Student: What surface does this antibody Fv cover on its target, the Protein bdm homolog from Escherichia coli O157:H7?

The target sequence is: MFTYYQAENSTAEPALVNAIEQGLRAEHGVVTEDDILMELTKWVEASDNDILSDIYQQTINYVVSGQHPTL

The starting Fv is: VH: EVQLVQSGAEVKKPGESLKISCKGSGYTVLTDWIGWVRQMPGKGLEWMGDIKIVLGTTTYSEKFKVQVTISADKSISTAYLQWSSLKASDTAMYYCARLRIKSKPTEYGSKSYWGQGTLVTVSS VL: DIVMTQTPLSLSVTPGQPASISCRSSQSLLNSNGNNYLHWYLQKPGQSPQLLIYKASNRASGVPDRFSGSGSGTDFTLKISRVEAEDVGVYYCSQDYGDSVTFGQGTKVEIK

Predicted structure:
Amino acid sequence: MFTYYQAENSTAEPALVNAIEQGLRAEHGVVTEDDILMELTKWVEASDNDILSDIYQQTINYVVSGQHPTL
Amino acid sequence: EVQLVQSGAEVKKPGESLKISCKGSGYTVLTDWIGWVRQMPGKGLEWMGDIKIVLGTTTYSEKFKVQVTISADKSISTAYLQWSSLKASDTAMYYCARLRIKSKPTEYGSKSYWGQGTLVTVSS
Amino acid sequence: DIVMTQTPLSLSVTPGQPASISCRSSQSLLNSNGNNYLHWYLQKPGQSPQLLIYKASNRASGVPDRFSGSGSGTDFTLKISRVEAEDVGVYYCSQDYGDSVTFGQGTKVEIK
Repeated sequence: MFTYYQAENSTAEPALVNAIEQGLRAEHGVVTEDDILMELTKWVEASDNDILSDIYQQTINYVVSGQHPTL
Repeated sequence: EVQLVQSGAEVKKPGESLKISCKGSGYTVLTDWIGWVRQMPGKGLEWMGDIKIVLGTTTYSEKFKVQVTISADKSISTAYLQWSSLKASDTAMYYCARLRIKSKPTEYGSKSYWGQGTLVTVSS
Repeated sequence: DIVMTQTPLSLSVTPGQPASISCRSSQSLLNSNGNNYLHWYLQKPGQSPQLLIYKASNRASGVPDRFSGSGSGTDFTLKISRVEAEDVGVYYCSQDYGDSVTFGQGTKVEIK
């Protein structure tokens, strides 16, 4: 419980979302929340690394909760 | 731990509509496939279809694809099973479940893969 | 759809004795990644099903080690080394190899 809050709040979710958004914007111009979620979901499905998969899952939850300001 | 919690039992009449729900908890539930399973009284398990909540993508059993609609609301981690017009033959127990097993489900206990079930009774 | 066939459909076991349930698929469930996409569930009387074995041979968390799964391709077996009263119920195999999911017919296990 206590560790969950500290780990979640200190992760790189905003930075990861911004990086994905920048990459997708360079390719497609317009980026929606669904585009970001689709990309993250692809990364979850492709990953065999538990740590990376957990980061991608937490980033999905971060986006879905509406916490990212520009989405 | 991850849990799937379903809406309560329903008693309906033929021709009525119905939407039942399955709410998932846990940080991986949005990317899980959440399936719906019918169990008619005294019978085995029948897969109806799945949904990946985060994307809204669905796969249906051929038997059920014209009978029900599967949908989701990712903002509340919830999947739905819906009938536009119930029949008496729809009387059954309905489960939601994580039936497409990921490579490493070590965080999940044996009971966390299935909801508790929703009994639907359709009678005149 | 991939057809899953269980044998036997009913099994009456003396407490403490072993039990064995077979599941055969109409197609190979072995992926090139080495995984067999075959799972075993137990539905105890009046309860939801619960996952016992995933990917043919892996016990789900909290499942006692008297349960074991084996097999590959199209032929799979669930074994209970010593059946206990709490093991009664209906056992189902399931595949998630294809686009659809299918279940076997179920094997009812009773204590005699």

Tutor: It covers a mostly helical surface with a short loop, where acidic side chains lie among polar and hydrophobic ones. All structures and outcomes here are predictions from a model, untested by experiment. Numbering is sequential along each chain, and binder residues are marked VH or VL.

Student: VH K104, in CDR-H3, forms a salt bridge with target D50. What does K104G do?

Tutor: Computed binding goes down, and the Fv can no longer be placed reliably. Glycine removes the charge and loosens the backbone, which may be costly when nothing else takes over the contact.

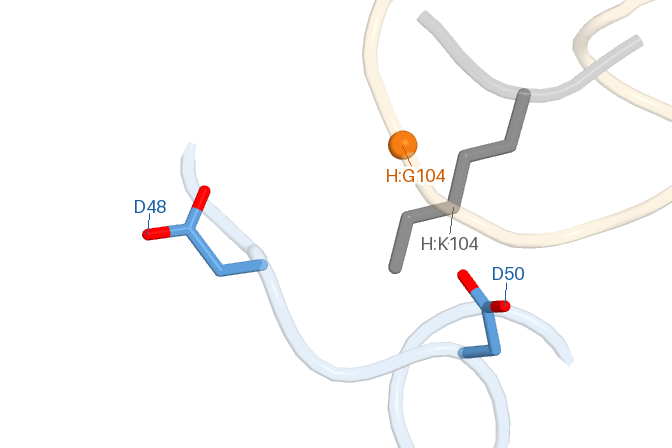
VH K104G is shown near target D48 and D50, with the old side chain gray, the new one orange and target residues blue. Throughout, dashed lines are the polar contacts of just the one model drawn; some don't hold up in repeat predictions, and the text doesn't count them.

Student: What about VH T106S/Y108E? Neither CDR-H3 residue has a stable target contact.

Tutor: Predicted affinity is about the same, so the parent sequence, our best so far, stays. VH S106 grazes target D50, VH K102 gains a salt bridge to target E45, and VH K104 hydrogen-bonds to target S53 and the S47 backbone. Extra contacts need not bring a net benefit.

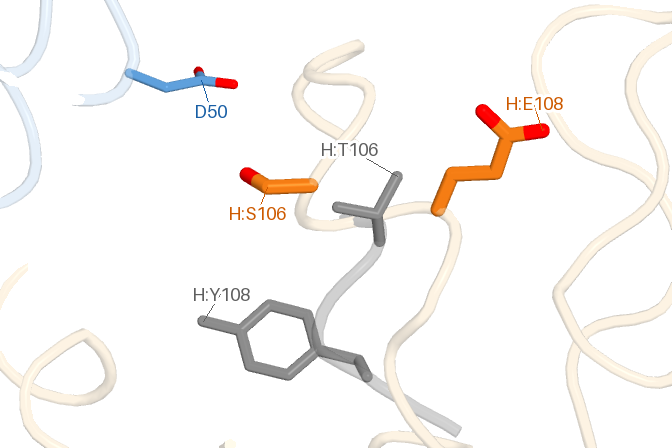
VH T106S/Y108E is shown with target D50.

Student: VH T28 in CDR-H1 rests against target Q57, and VH V54 in CDR-H2 against target L37. How does T28L/V54S fare?

Tutor: It is a large predicted loss, with no dependable binding arrangement. Serine may suit the hydrophobic contact poorly, or leucine may crowd its site, but the paired mutations cannot be separated.

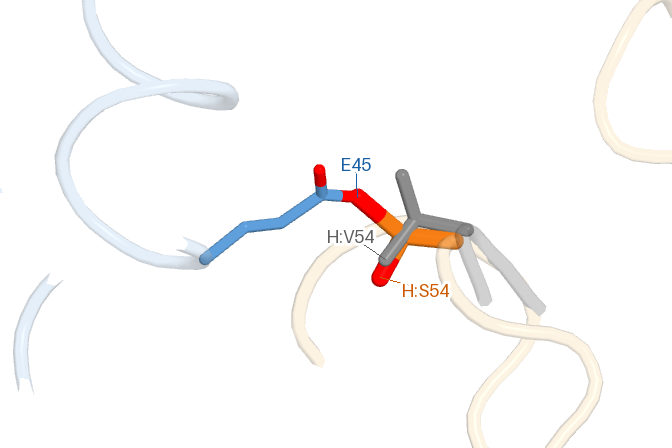
VH V54S is shown with target E45, the old binder overlaid on the new pose.

Student: Suppose VH K104G, removing the bridge to target D50, comes with VL D99S, at a CDR-L3 position without steady contact?

Tutor: Computed binding is essentially unchanged, and neither mutation is kept. VH G104 makes no lasting contact, but VH P105 now lies against target S47 and D48, and VH T106 forms a backbone hydrogen bond with target D50. The loop seems to compensate, though the contacts do not show how the VL mutation would help.

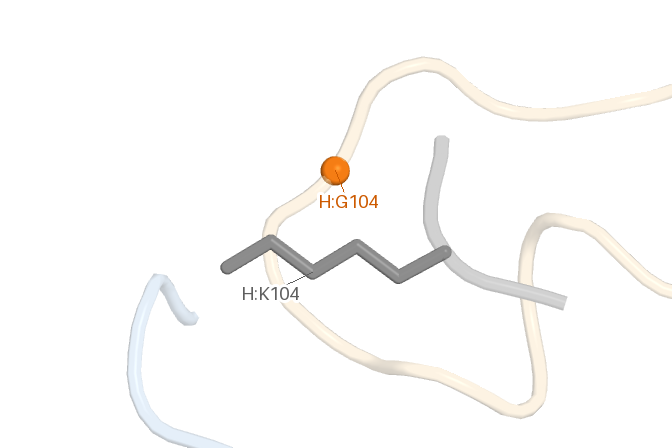
VH K104G is shown with the old binder overlaid on the new pose and no target residue close enough to draw.

Student: And VH W33T/K104G? It removes the same bridge, while VH W33 in CDR-H1 has no regular target partner.

Tutor: Predicted affinity decreases sharply, and the Fv's placement becomes uncertain. The tryptophan may support the binding loops from within, although it is never changed alone.

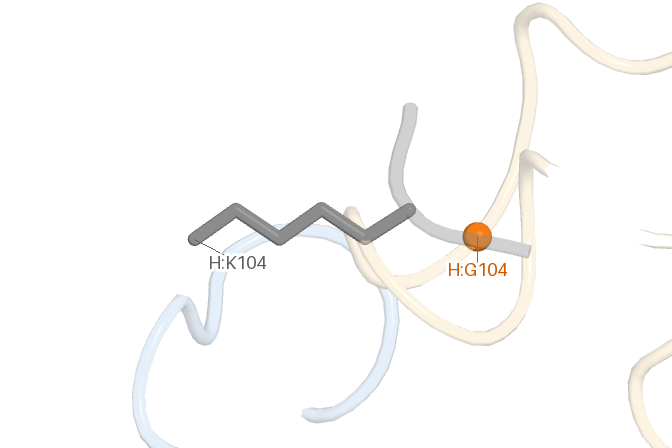
VH K104G appears in an overlay of the old binder on the new pose, with no target residue in range.

Student: VH G109, in CDR-H3, also lacks a stable contact. What happens with G109S?

Tutor: It is a predicted gain, and this design becomes the parent sequence. The serine itself does not engage the target. VH T106 now leans on target D50, and VH Y27 trades its backbone hydrogen bond with target N61 for packing. Replacing a flexible glycine may steady the loop in a useful shape.

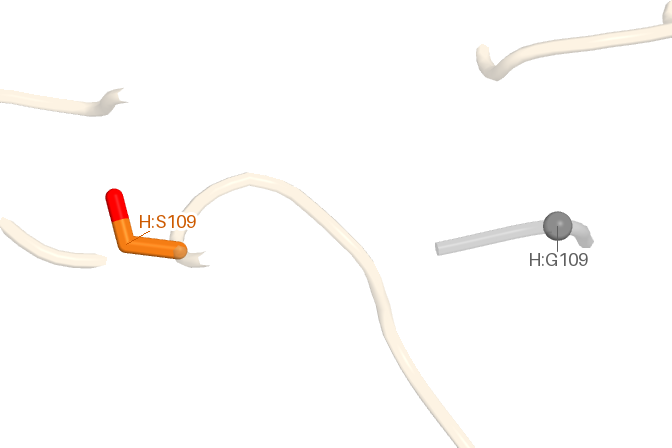
VH G109S is shown with the old binder superimposed on the new pose and no target residue nearby.

Student: What of VH T106S with VL Y37L? The threonine touches target D50, and the CDR-L1 tyrosine has no consistent contact.

Tutor: Computed binding holds level, so the parent sequence stays. VH S106 only brushes target D50, and VH T28 leaves target Q57, while VH K104 gains contacts with target E45 and A46. These shifts may cancel out.

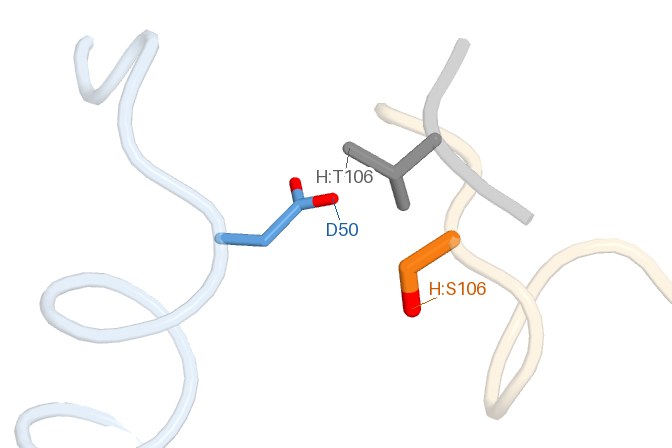
VH T106S is shown beside target D50.

Student: How about VH D32Q with VL N31D? Neither original residue, in CDR-H1 or CDR-L1, holds on to the target.

Tutor: Predicted affinity increases slightly, and both mutations are carried forward. Neither new residue makes a stable contact, but VH K102 gains a hydrogen bond to the backbone of target V44. The effect looks indirect, and neither mutation can be credited alone.

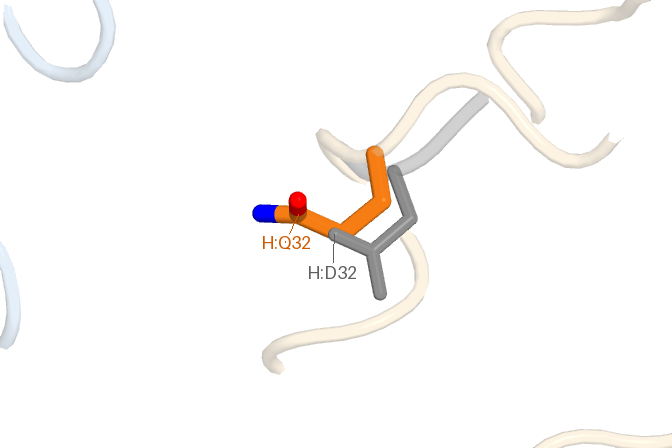
VH D32Q is shown with no target residue close enough to draw.

Student: In CDR-H2, VH K52 pairs with target E45, and VH L55 sits against target L37, M38 and T41. What does K52N/L55S do?

Tutor: It is computed to be strongly unfavorable, leaving no well-defined complex. Asparagine cannot form the salt bridge, and serine offers little to a largely hydrophobic patch. Either loss, or both, could be responsible.

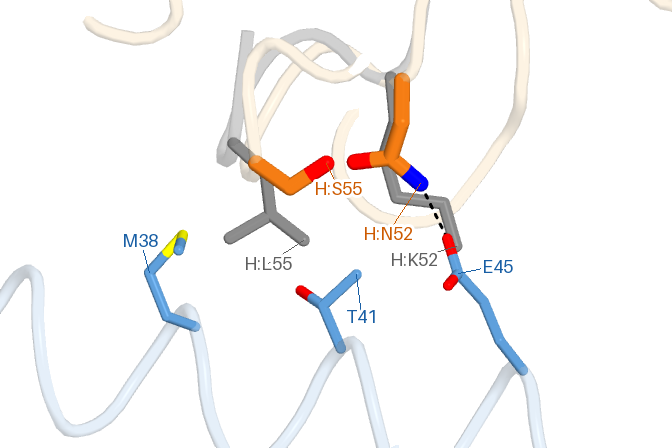
VH K52N/L55S is shown with target M38, T41 and E45, the old binder overlaid on the new pose.

Student: And VH L55M/K102H? The leucine covers that patch, while VH K102 in CDR-H3 touches target E45 and hydrogen-bonds to the backbones of target V44 and S47.

Tutor: Computed binding goes down. VH M55 keeps target L37 and M38 but loses T41, and VH H102 only skims target E45. The salt bridge from VH framework residue K74 to target D34 also disappears. Histidine probably lacks the reach for those backbone bonds, and methionine may fit the patch less well.

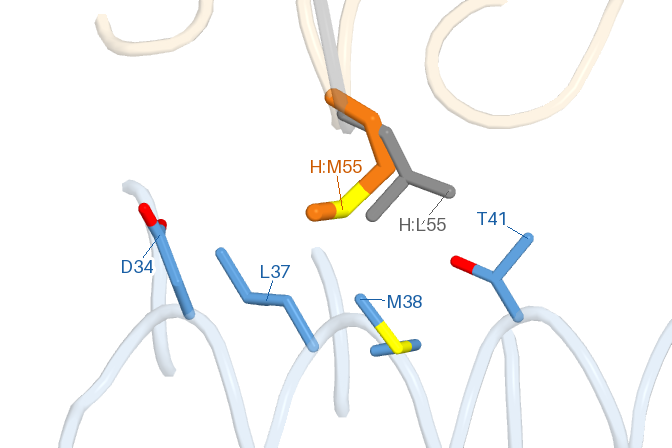
VH L55M is shown with target D34, L37, M38 and T41.

Student: VH Y27 hydrogen-bonds to target D54 and lies along D54, Q57, Q58 and N61, while VH T31 touches target V44. What about Y27H/T31F in CDR-H1?

Tutor: The predicted loss is large, and no trustworthy placement emerges. Histidine may cover the helix poorly, or phenylalanine may be too bulky for the threonine's space.

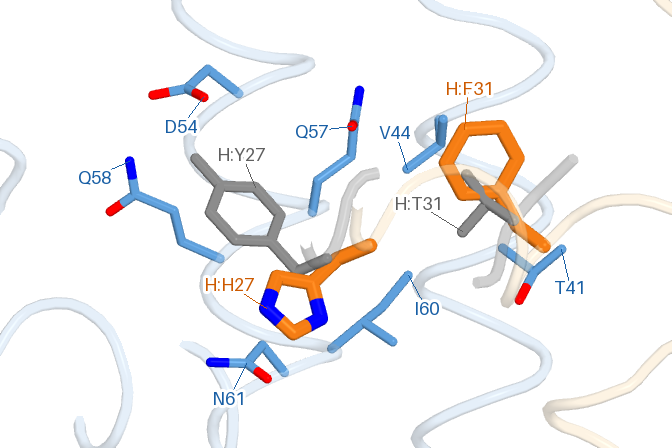
VH Y27H/T31F is shown with target T41, V44, D54, Q57, Q58, I60 and N61.

Student: What follows from VH K102G/Y108H? The lysine reaches target V44, E45 and S47, and the tyrosine has no steady partner.

Tutor: Predicted affinity decreases. Neither new residue engages the target, and VH E107 ends up near target D54, bringing like charges together. That repulsion and the lost lysine contacts are plausible causes, though the tyrosine mutation may contribute.

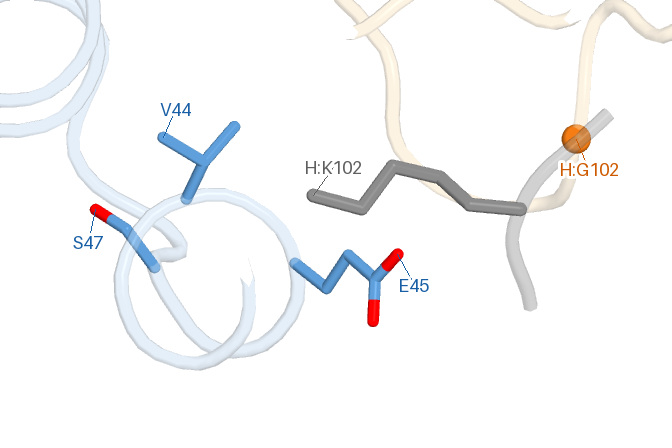
VH K102G is shown with target V44, E45 and S47.

Student: How does VH L55I/K102R do? Again, the leucine meets target L37, M38 and T41, and the lysine target V44, E45 and S47.

Tutor: Computed binding goes down steeply. VH I55 retains target M38 and T41 but loses L37, and VH R102 finds no lasting contact. Shape may matter as much as chemical class, since isoleucine branches nearer the backbone and arginine has a broader tip.

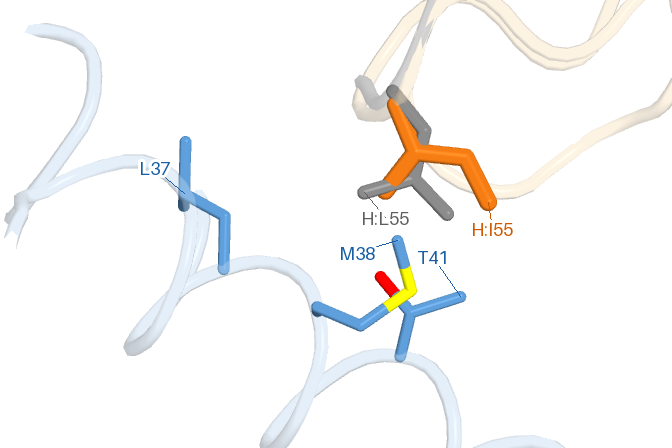
VH L55I is shown with target L37, M38 and T41.

Student: What about VH Y27L alone, given the tyrosine's hydrogen bond to target D54 and its packing along that helix?

Tutor: Predicted affinity hardly moves, and the tyrosine stays. VH L27 still covers target D54, Q57 and Q58 and makes a backbone hydrogen bond with N61. This suggests that the bond to target D54 is dispensable if the helix remains covered.

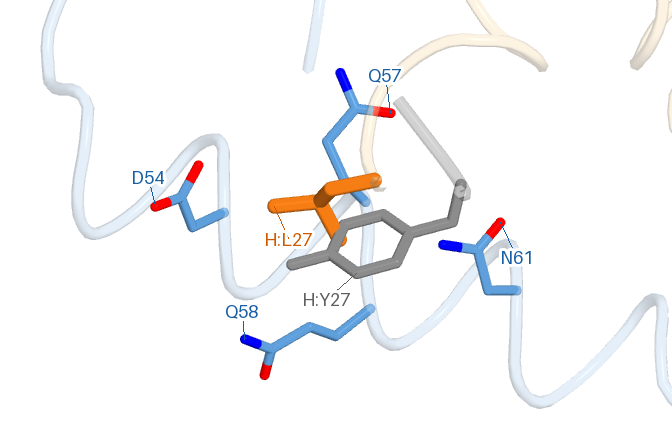
VH Y27L is shown with target D54, Q57, Q58 and N61.

Student: VH E107 just grazes target D50, and VL G98 in CDR-L3 has no stable contact. What do VH E107I and VL G98T do together?

Tutor: They give a slight predicted gain and enter the parent sequence. VH I107 settles against target D50, while VL T98 has no steady partner. VH L30, K104 and P105 gain contacts with target V64, E45 and V44, respectively, though VH T31 and K102 lose theirs with target V44. Removing a negative charge beside an acidic surface may help, but that mutation is not isolated.

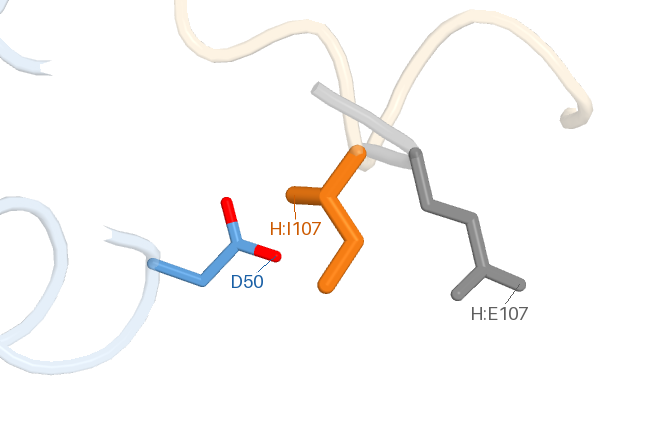
VH E107I is shown beside target D50.

Student: VH K104 now touches target E45 and forms a salt bridge with target D48, while VH P105 rests on target V44 and S53. What about K104G/P105K?

Tutor: The pair is computed to be roughly neutral and is not kept. VH G104 loses its contacts, but VH K105 hydrogen-bonds to the backbones of target V44 and S47. The neighboring lysine may stand in for the one removed.

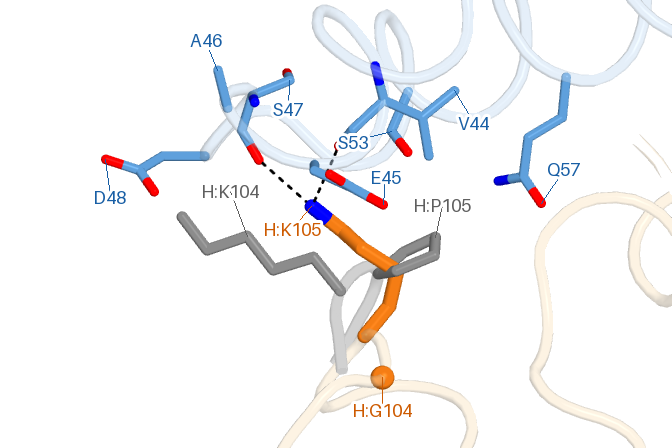
VH K104G/P105K is shown with target V44, E45, A46, S47, D48, S53 and Q57.

Student: What does VH K52R do, where the lysine forms a salt bridge with target E45?

Tutor: Computed binding is much the same, so the lysine remains. Arginine keeps the bridge and lies against target T41 and E45, while VH I107 loses target D50. Either positive side chain appears to serve here.

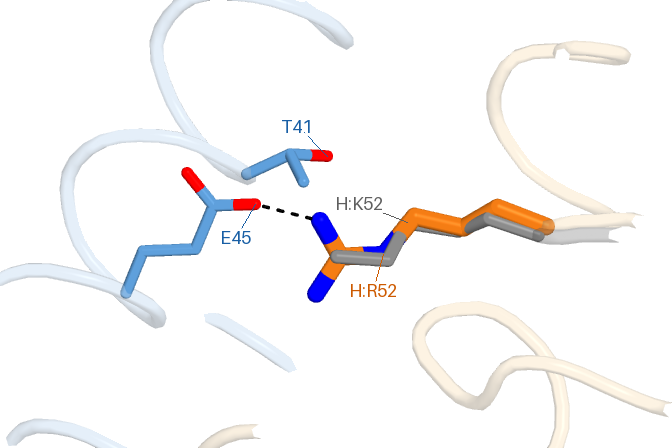
VH K52R is shown with target T41 and E45.

Student: And VH K104G/K111E? VH K104 contacts target E45 and D48, whereas VH K111, also in CDR-H3, has no regular partner.

Tutor: This is a predicted loss. Neither new residue holds the target, and VH L30, T31 and L55 lose contacts with target V64, Q57 and T41, respectively. Removing two positive charges and adding a negative one probably suits this acidic surface poorly.

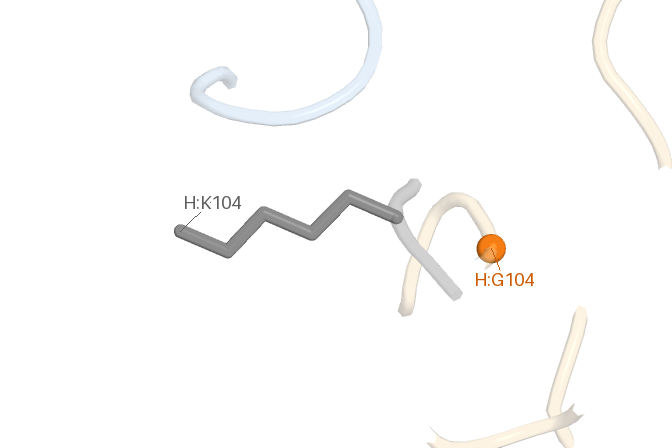
VH K104G is shown with the old binder laid over the new pose and no target residue within drawing range.

Student: Which design comes out best overall?

Tutor: The one carrying VH D32Q/E107I/G109S and VL N31D/G98T. Its predicted binding is far better than that of the starting Fv, with moderate confidence in the modelled interface.

Its sequence is: VH: EVQLVQSGAEVKKPGESLKISCKGSGYTVLTQWIGWVRQMPGKGLEWMGDIKIVLGTTTYSEKFKVQVTISADKSISTAYLQWSSLKASDTAMYYCARLRIKSKPTIYSSKSYWGQGTLVTVSS VL: DIVMTQTPLSLSVTPGQPASISCRSSQSLLDSNGNNYLHWYLQKPGQSPQLLIYKASNRASGVPDRFSGSGSGTDFTLKISRVEAEDVGVYYCSQDYTDSVTFGQGTKVEIK

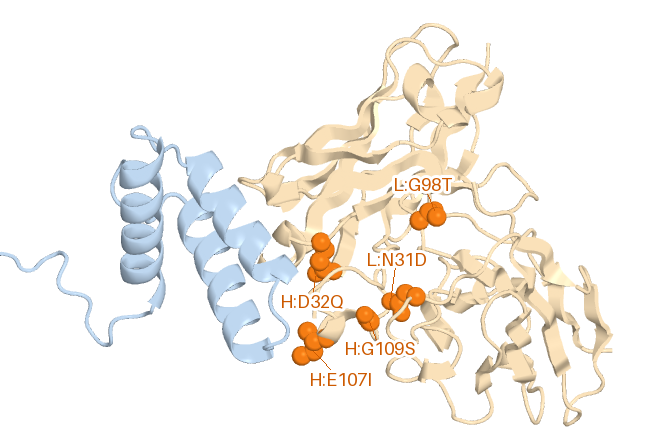
The whole final complex shows the target in pale blue and the binder in pale orange, with side chains that differ from the start as orange spheres.

Student: So what does this target want from a binder?

Tutor: The predictions favor hydrophobic coverage of its helices, with positive charges facing its acidic residues. VH L30, V54 and L55 cover target L37, M38, T41, I60, N61 and V64. VH position 27 takes tyrosine or leucine along the helix around target Q57, a residue that VH T31 and Y108 hydrogen-bond to. Lysine or arginine at VH position 52 pairs with target E45, VH K74 with target D34, and VH K104 with target D48.

In CDR-H3, they favor serine at VH position 109, the only gain traced to a single mutation. More tentatively, they favor lysine at VH position 102 and isoleucine at 107. They argue against dropping VH K104 without a compensating contact, or making that loop much more negative. Paired mutations also suggest avoiding small polar residues at VH positions 52, 54 and 55, bulk at 28 and 31, and removal of VH W33. Even conservative replacements of VH L55 and K102, made together, are computed to be strongly unfavorable.